The target is Late endosomal/lysosomal adaptor and MAPK and MTOR activator 5 from Hanseniaspora.

Target sequence: MSVDLQQIDLTKLIPHAIGHIAFDENKKIVNCSGIGIERSKNLEEIDQLNDIEVEDNFALIEQGPVKIYIYRNEGQTVAVYSYTGN

Starting minibinder sequence: NPPTEIDLNENPELVVRLWAFVSRNSRVRLLGPIEFDPREDVWSLRMLVDGVEYRFFARDEEGRRLIEELYAVARELQ

All structures and binding effects described here were computed, and none has been checked by experiment.

The first step combined I6W, V15W and F21Y in the binder. I6 had rested against target K12 and L13, V15 against L13, and F21, in the first helix, against target F58, A59, L60 and Y69. Predicted binding was much weaker, and the starting design remained the parent sequence. Both tryptophans reached target L13, and Y21 added a hydrogen bond to the target L60 backbone, but binder E5 and Y54 lost their bonds to target K12. The added bulk may have crowded the interface, though no single substitution could be blamed.

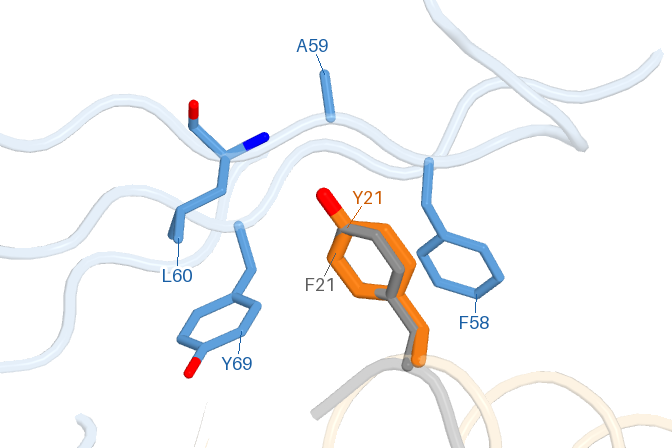
F21Y beside target F58, A59, L60 and Y69, with the old side chain gray, the new one orange and the target's residues blue. Here and below, any dashes link polar atoms that lie close in one sampled model; the description keeps to bonds found in a majority of the models.

Step 2 introduced V15M, S26G and D50S. Binder V15 had contacted target L13, S26 had grazed target K67 and Y69, and D50 had formed a salt bridge with K67 while touching target P15 and H16. The variant was a poorer predicted binder and was dropped. S50 kept the contacts with P15 and H16 but could not supply the salt bridge. The binder also shifted, and its first strand let go of target K12. The missing charge pair was one plausible cause.

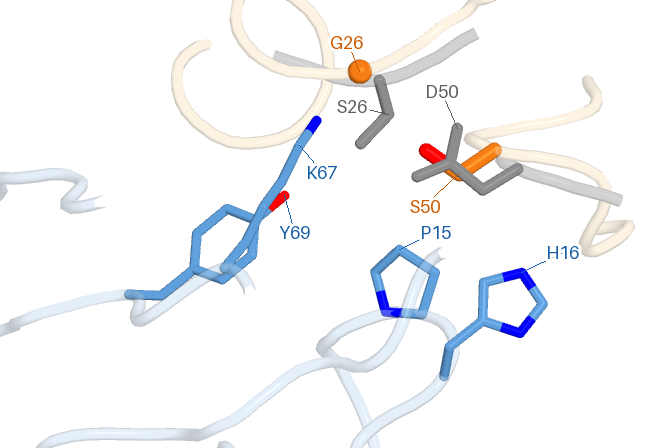
D50S and S26G near target P15, H16, K67 and Y69.

In step 3 came T4R, P12S and L14Q. Binder T4 had lain against target K12 and L14 against target Y71, while P12 had no lasting contact. This design outperformed the parent sequence in silico and replaced it. R4 skimmed target residues K12 to P15, S12 approached target V3, and Q14 met target L5. Binder S26 and Y54 gained hydrogen bonds to target Y69 and the L13 backbone, respectively, although E5 and I6 lost their contacts. The new bonds may have helped, but the three substitutions were not separated.

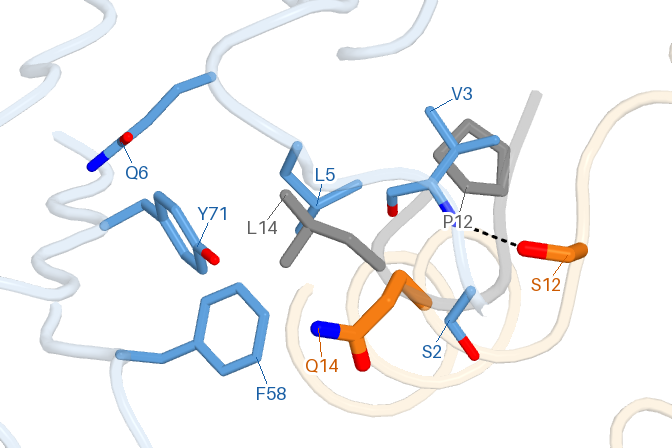
L14Q and P12S with target S2, V3, L5, Q6, F58 and Y71.

Step 4 made F36Y in the binder's third strand, where the phenylalanine had no regular contact with the target. The substitution was predicted to be deleterious and was not kept. Y36 also stayed clear of the target, and the small contact gains elsewhere did not explain the result.

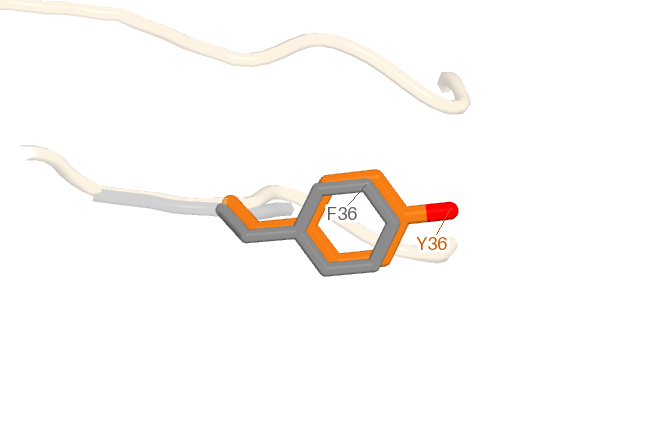
F36Y, with the old binder overlaid on the new pose and no target residue near enough to draw.

F21M, in step 5, replaced the binder ring that lay against target F58, A59, L60 and Y69. The result was a far poorer predicted binder, so F21 stayed. Methionine no longer reached L60, and hydrogen bonds from binder R17 to target D56 and from binder S26 to target Y69 disappeared. A flexible chain probably filled this partly aromatic patch less well than a broad, rigid ring.

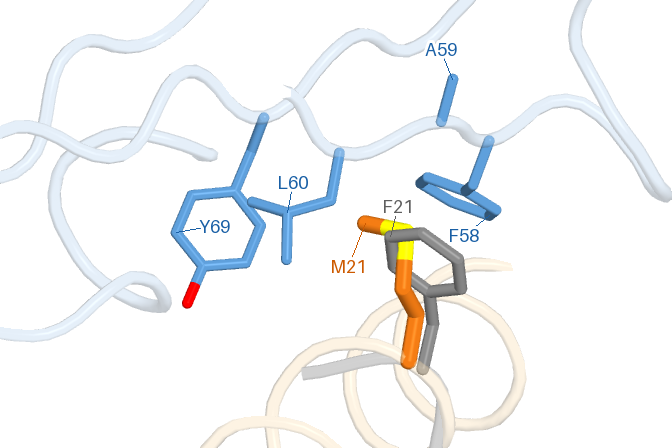
F21M against target F58, A59, L60 and Y69.

Step 6 tested S26Q, at a binder loop serine that was hydrogen-bonded to target Y69. It underperformed by a wide margin in silico and was discarded. Q26 preserved that bond and added contact with target P15, but the salt bridge between binder D50 and target K67 was lost. The longer side chain may have intruded on this charge pair, which had also been missing in step 2.

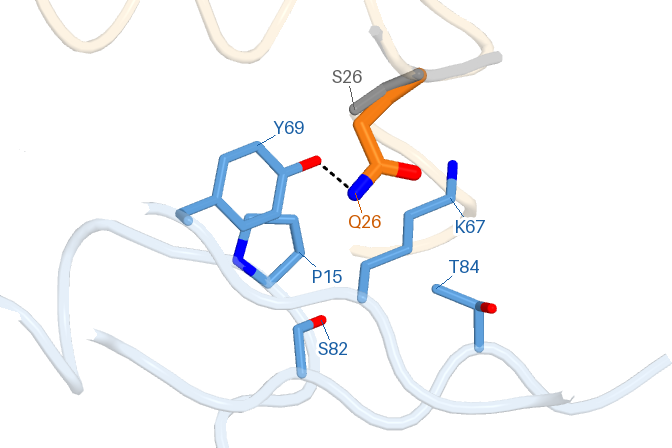
S26Q among target P15, K67, Y69, S82 and T84.

Step 7 paired R17E with S26D. Binder R17 had hydrogen-bonded to target N57 and the D56 backbone while leaning on F58, and S26 had bonded to target Y69. Predicted binding was far weaker, and neither substitution was retained. The complex could not be modeled reliably, so the new contacts were unknown. Glutamate cannot donate arginine's hydrogen bonds and might be repelled by target D56, but S26D could also have contributed.

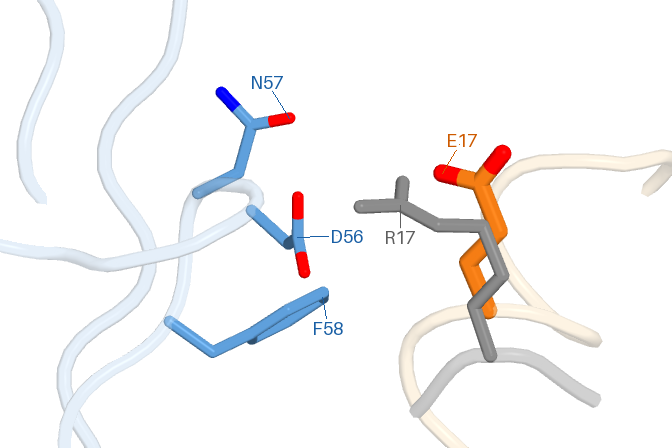
R17E near target D56, N57 and F58.

In step 8, V22Y enlarged a binder helix residue that sat against target P15 and Y69. This was predicted to be strongly deleterious, and the parent sequence stood. No trustworthy binding arrangement emerged. The likeliest reading was that a space suited to compact valine had no room for a tyrosine ring.

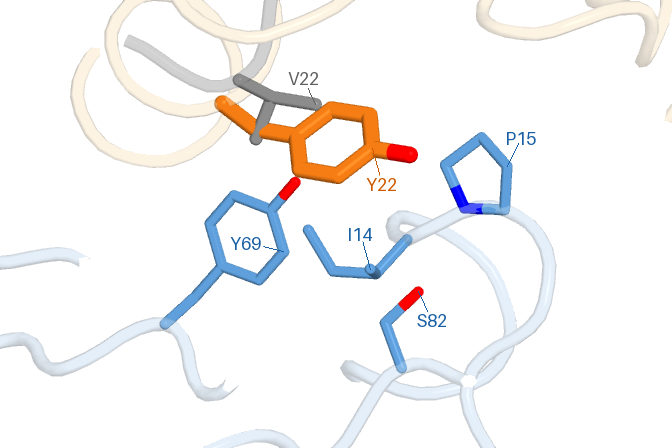
V22Y with target I14, P15, Y69 and S82.

Step 9 brought D7E and E13G. Binder D7 had made no consistent target contact, and E13, early in the first helix, had only brushed target S2. The pair gave a better predicted binder, which became the parent sequence. E7 remained off the interface, whereas the G13 backbone hydrogen-bonded to S2. Binder N11 also formed a main-chain bond with target V3, R4 bonded to the target I14 backbone, and I6 regained target L13. Removing a side chain may have let the target's N-terminus lie closer, although E13G was never tried alone.

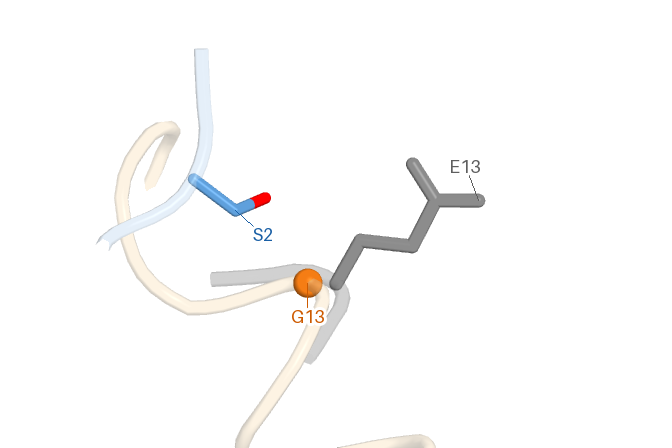
E13G next to target S2.

S12Y, Q14L and R17W made up step 10. Binder S12 had been in slight contact with target S2, Q14 had rested on target L5, and R17 had engaged target D56, N57 and F58. The variant fell far short of the parent sequence in silico and was set aside. Y12 reached target I8 and L14 kept L5, but W17 merely grazed F58. The hydrogen bonds of position 17 were gone, as were those from binder N11 and G13 to the target's N-terminus. Added hydrophobic surface apparently could not replace them.

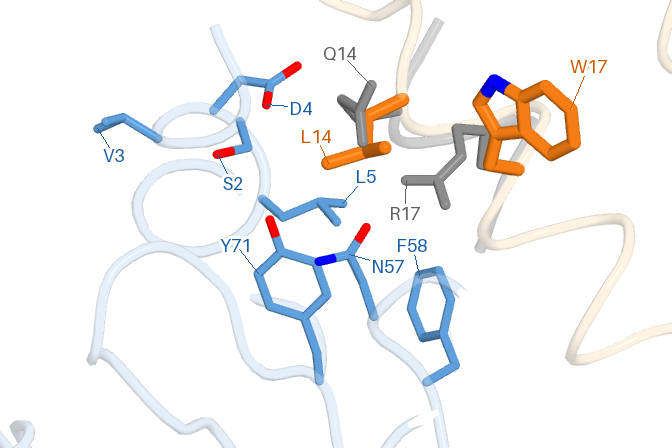
R17W and Q14L with target S2, V3, D4, L5, N57, F58 and Y71.

Step 11 combined E10L and R17M. Binder E10 had lightly touched target M1 and S2, while R17 still held target D56, N57 and F58. Predicted binding was again much weaker, leaving the parent sequence in place. Neither new residue kept a stable contact, the binder moved, and its bonds to target S2 and V3 broke. Methionine lacks the hydrogen-bonding tip of arginine, a likely cause, though R17 was only ever replaced alongside other residues.

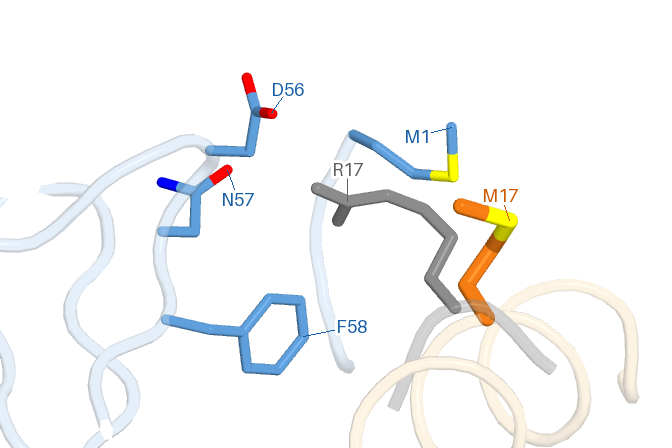
R17M with target M1, D56, N57 and F58.

For step 12 the substitutions were N11Y, Q14M and F21G. Binder N11 had touched target V3 and bonded to its backbone, Q14 had contacted target L5, and F21 had covered target F58, A59, L60 and Y69. The design was a much poorer predicted binder and went no further. M14 spread across target D4, L5 and Y71, but Y11 gave up V3 and G21 retained only a faint contact with F58. Emptying the phenylalanine's site was probably costly, in keeping with step 5.

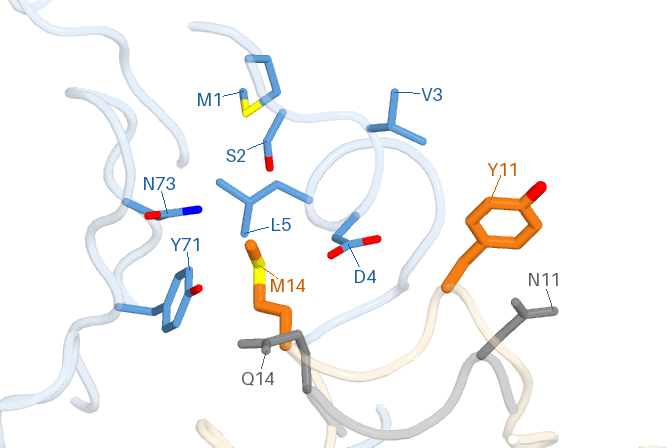
Q14M and N11Y near target M1, S2, V3, D4, L5, Y71 and N73.

Step 13 tried W19M in the binder's first helix, where tryptophan made only glancing contact with target L13 and P15. The substitution was predicted to be beneficial and entered the parent sequence. M19 settled against L13, although binder Y54 lost contact with P15. A slimmer, more flexible side chain seemed to fit the leucine better than the rigid indole had.

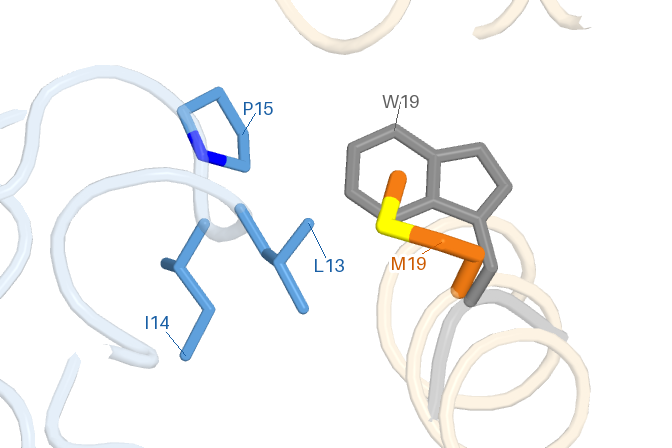
W19M beside target L13, I14 and P15.

In step 14, V15F replaced another of the binder residues touching target L13. Predicted binding was weaker, and valine was retained. F15 reached L13 itself, but binder I6, L18 and M19 all lost contact with it. The ring probably displaced its neighbors, which would also fit the results of the combinations containing V15W and V15M.

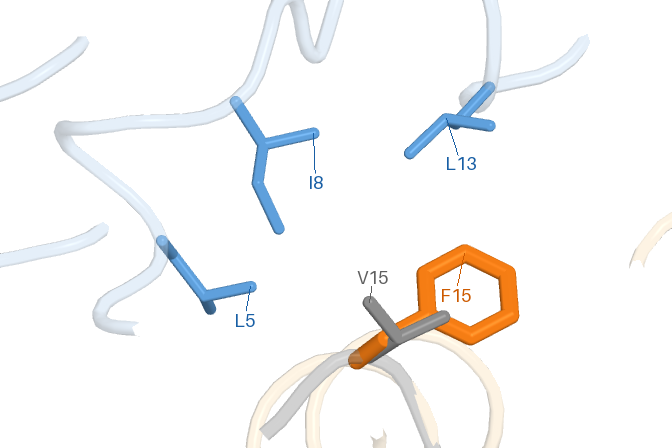
V15F with target L5, I8 and L13.

Step 15 made S12L, at a binder loop position in marginal contact with target S2. It was predicted to be neutral and was not adopted. L12 lay against target V3, while binder N11 lost its side of that contact and G13 lost its bond to S2. Gain and loss may have canceled.

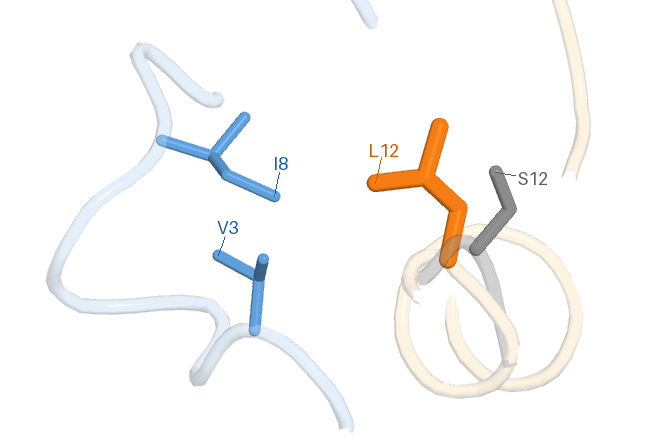
S12L near target V3 and I8.

R4T and E10P followed in step 16. Binder R4 had hydrogen-bonded to the backbone of target K12 and I14, and E10 had skimmed target M1 and S2. The pair underperformed in silico and was dropped. T4 touched K12 without those bonds, P10 had no persistent contact, and binder G13 lost its bond to S2. Either the missing arginine bonds or a loop stiffened by proline could have been responsible.

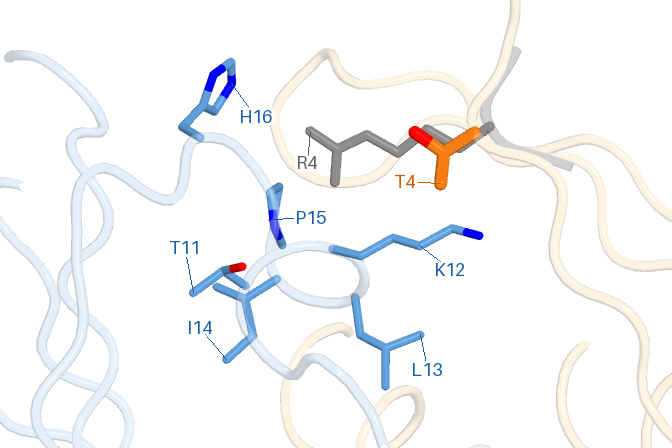
R4T alongside target T11, K12, L13, I14, P15 and H16.

Step 17 joined R4T with E10A and N25H. Binder R4 and E10 had the same contacts as before, and N25 had touched target L60 while bonding to target K67 through the backbone. Predicted binding was essentially unchanged, and the parent sequence was kept. T4 only brushed target K12, but A10 and H25 preserved their predecessors' contacts, and binder Y54 regained target P15. This suggested that R4 was dispensable here and that proline had been the larger problem in step 16, unless the other substitutions compensated.

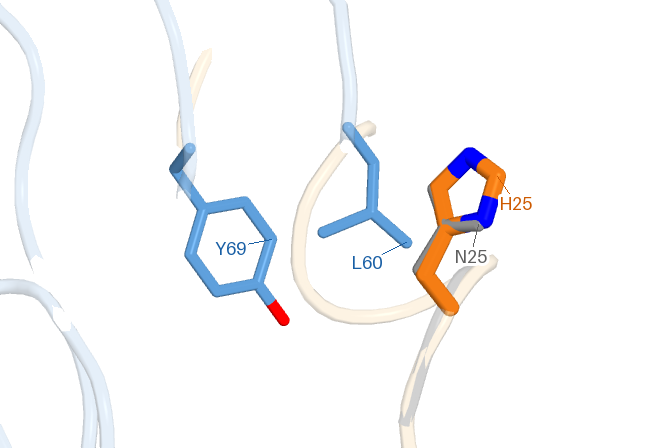
N25H with target L60 and Y69.

Step 18 introduced N11W, F21I and V52Q. Binder N11 had held target V3, F21 had spanned target F58, A59, L60 and Y69, and V52 had lain against target P15 and H16. The combination was predicted to be highly deleterious and was rejected. W11 kept the V3 bond and added target M1, but I21 reached only F58, Q52 lost H16, and binder D50 came away from P15. Poor coverage at position 21 was a likely contributor.

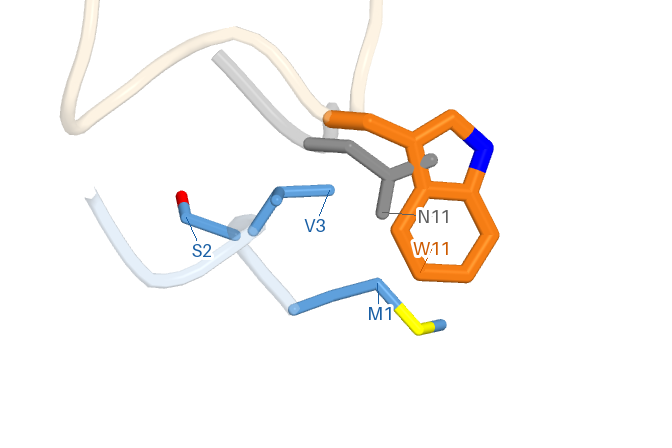
N11W near target M1, S2 and V3.

The best design came from step 13 and carried T4R, D7E, P12S, E13G, L14Q and W19M. It was a far better predicted binder than the starting design, with a confidently modeled interface.

Final sequence: NPPREIELNENSGQVVRLMAFVSRNSRVRLLGPIEFDPREDVWSLRMLVDGVEYRFFARDEEGRRLIEELYAVARELQ

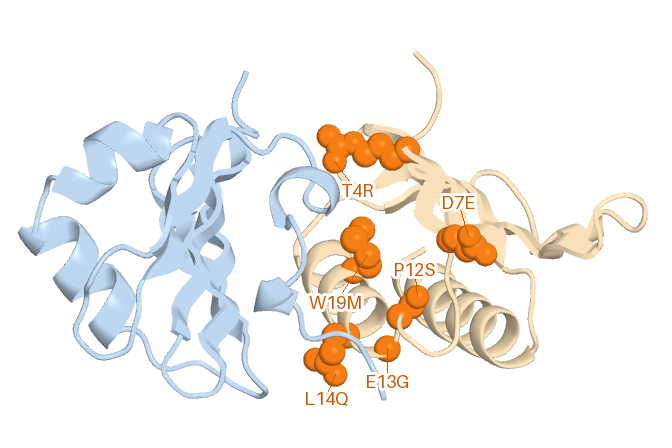
The final complex, with the target pale blue, the binder pale orange and side chains that differ from the start as orange spheres.

Overall, the predictions favored a binder whose first helix presented closely fitted hydrophobic side chains. Phenylalanine at position 21 covered target F58, A59, L60 and Y69, and every variant that replaced it did much worse. Compact V22 suited target P15 and Y69. Target L13 was best served by moderately sized aliphatic residues, namely binder I6, V15, L18 and M19, with aromatic rings disfavored at positions 15 and 19.

Around this core, the models favored polar anchors: binder R17 for target D56 and N57, and binder D50 for target K67, with a small serine at position 26. Binder N11 and G13 offered backbone hydrogen bonds to the target's N-terminus, while Q14 met target L5 and V52 met target P15 and H16. Binder positions 4, 12 and 25 appeared more tolerant. The predictions argued against bulk at positions 22 and 26, against F36Y despite its distance from the target, and, less certainly, against proline at position 10 or trading the polar anchors for extra hydrophobic contact.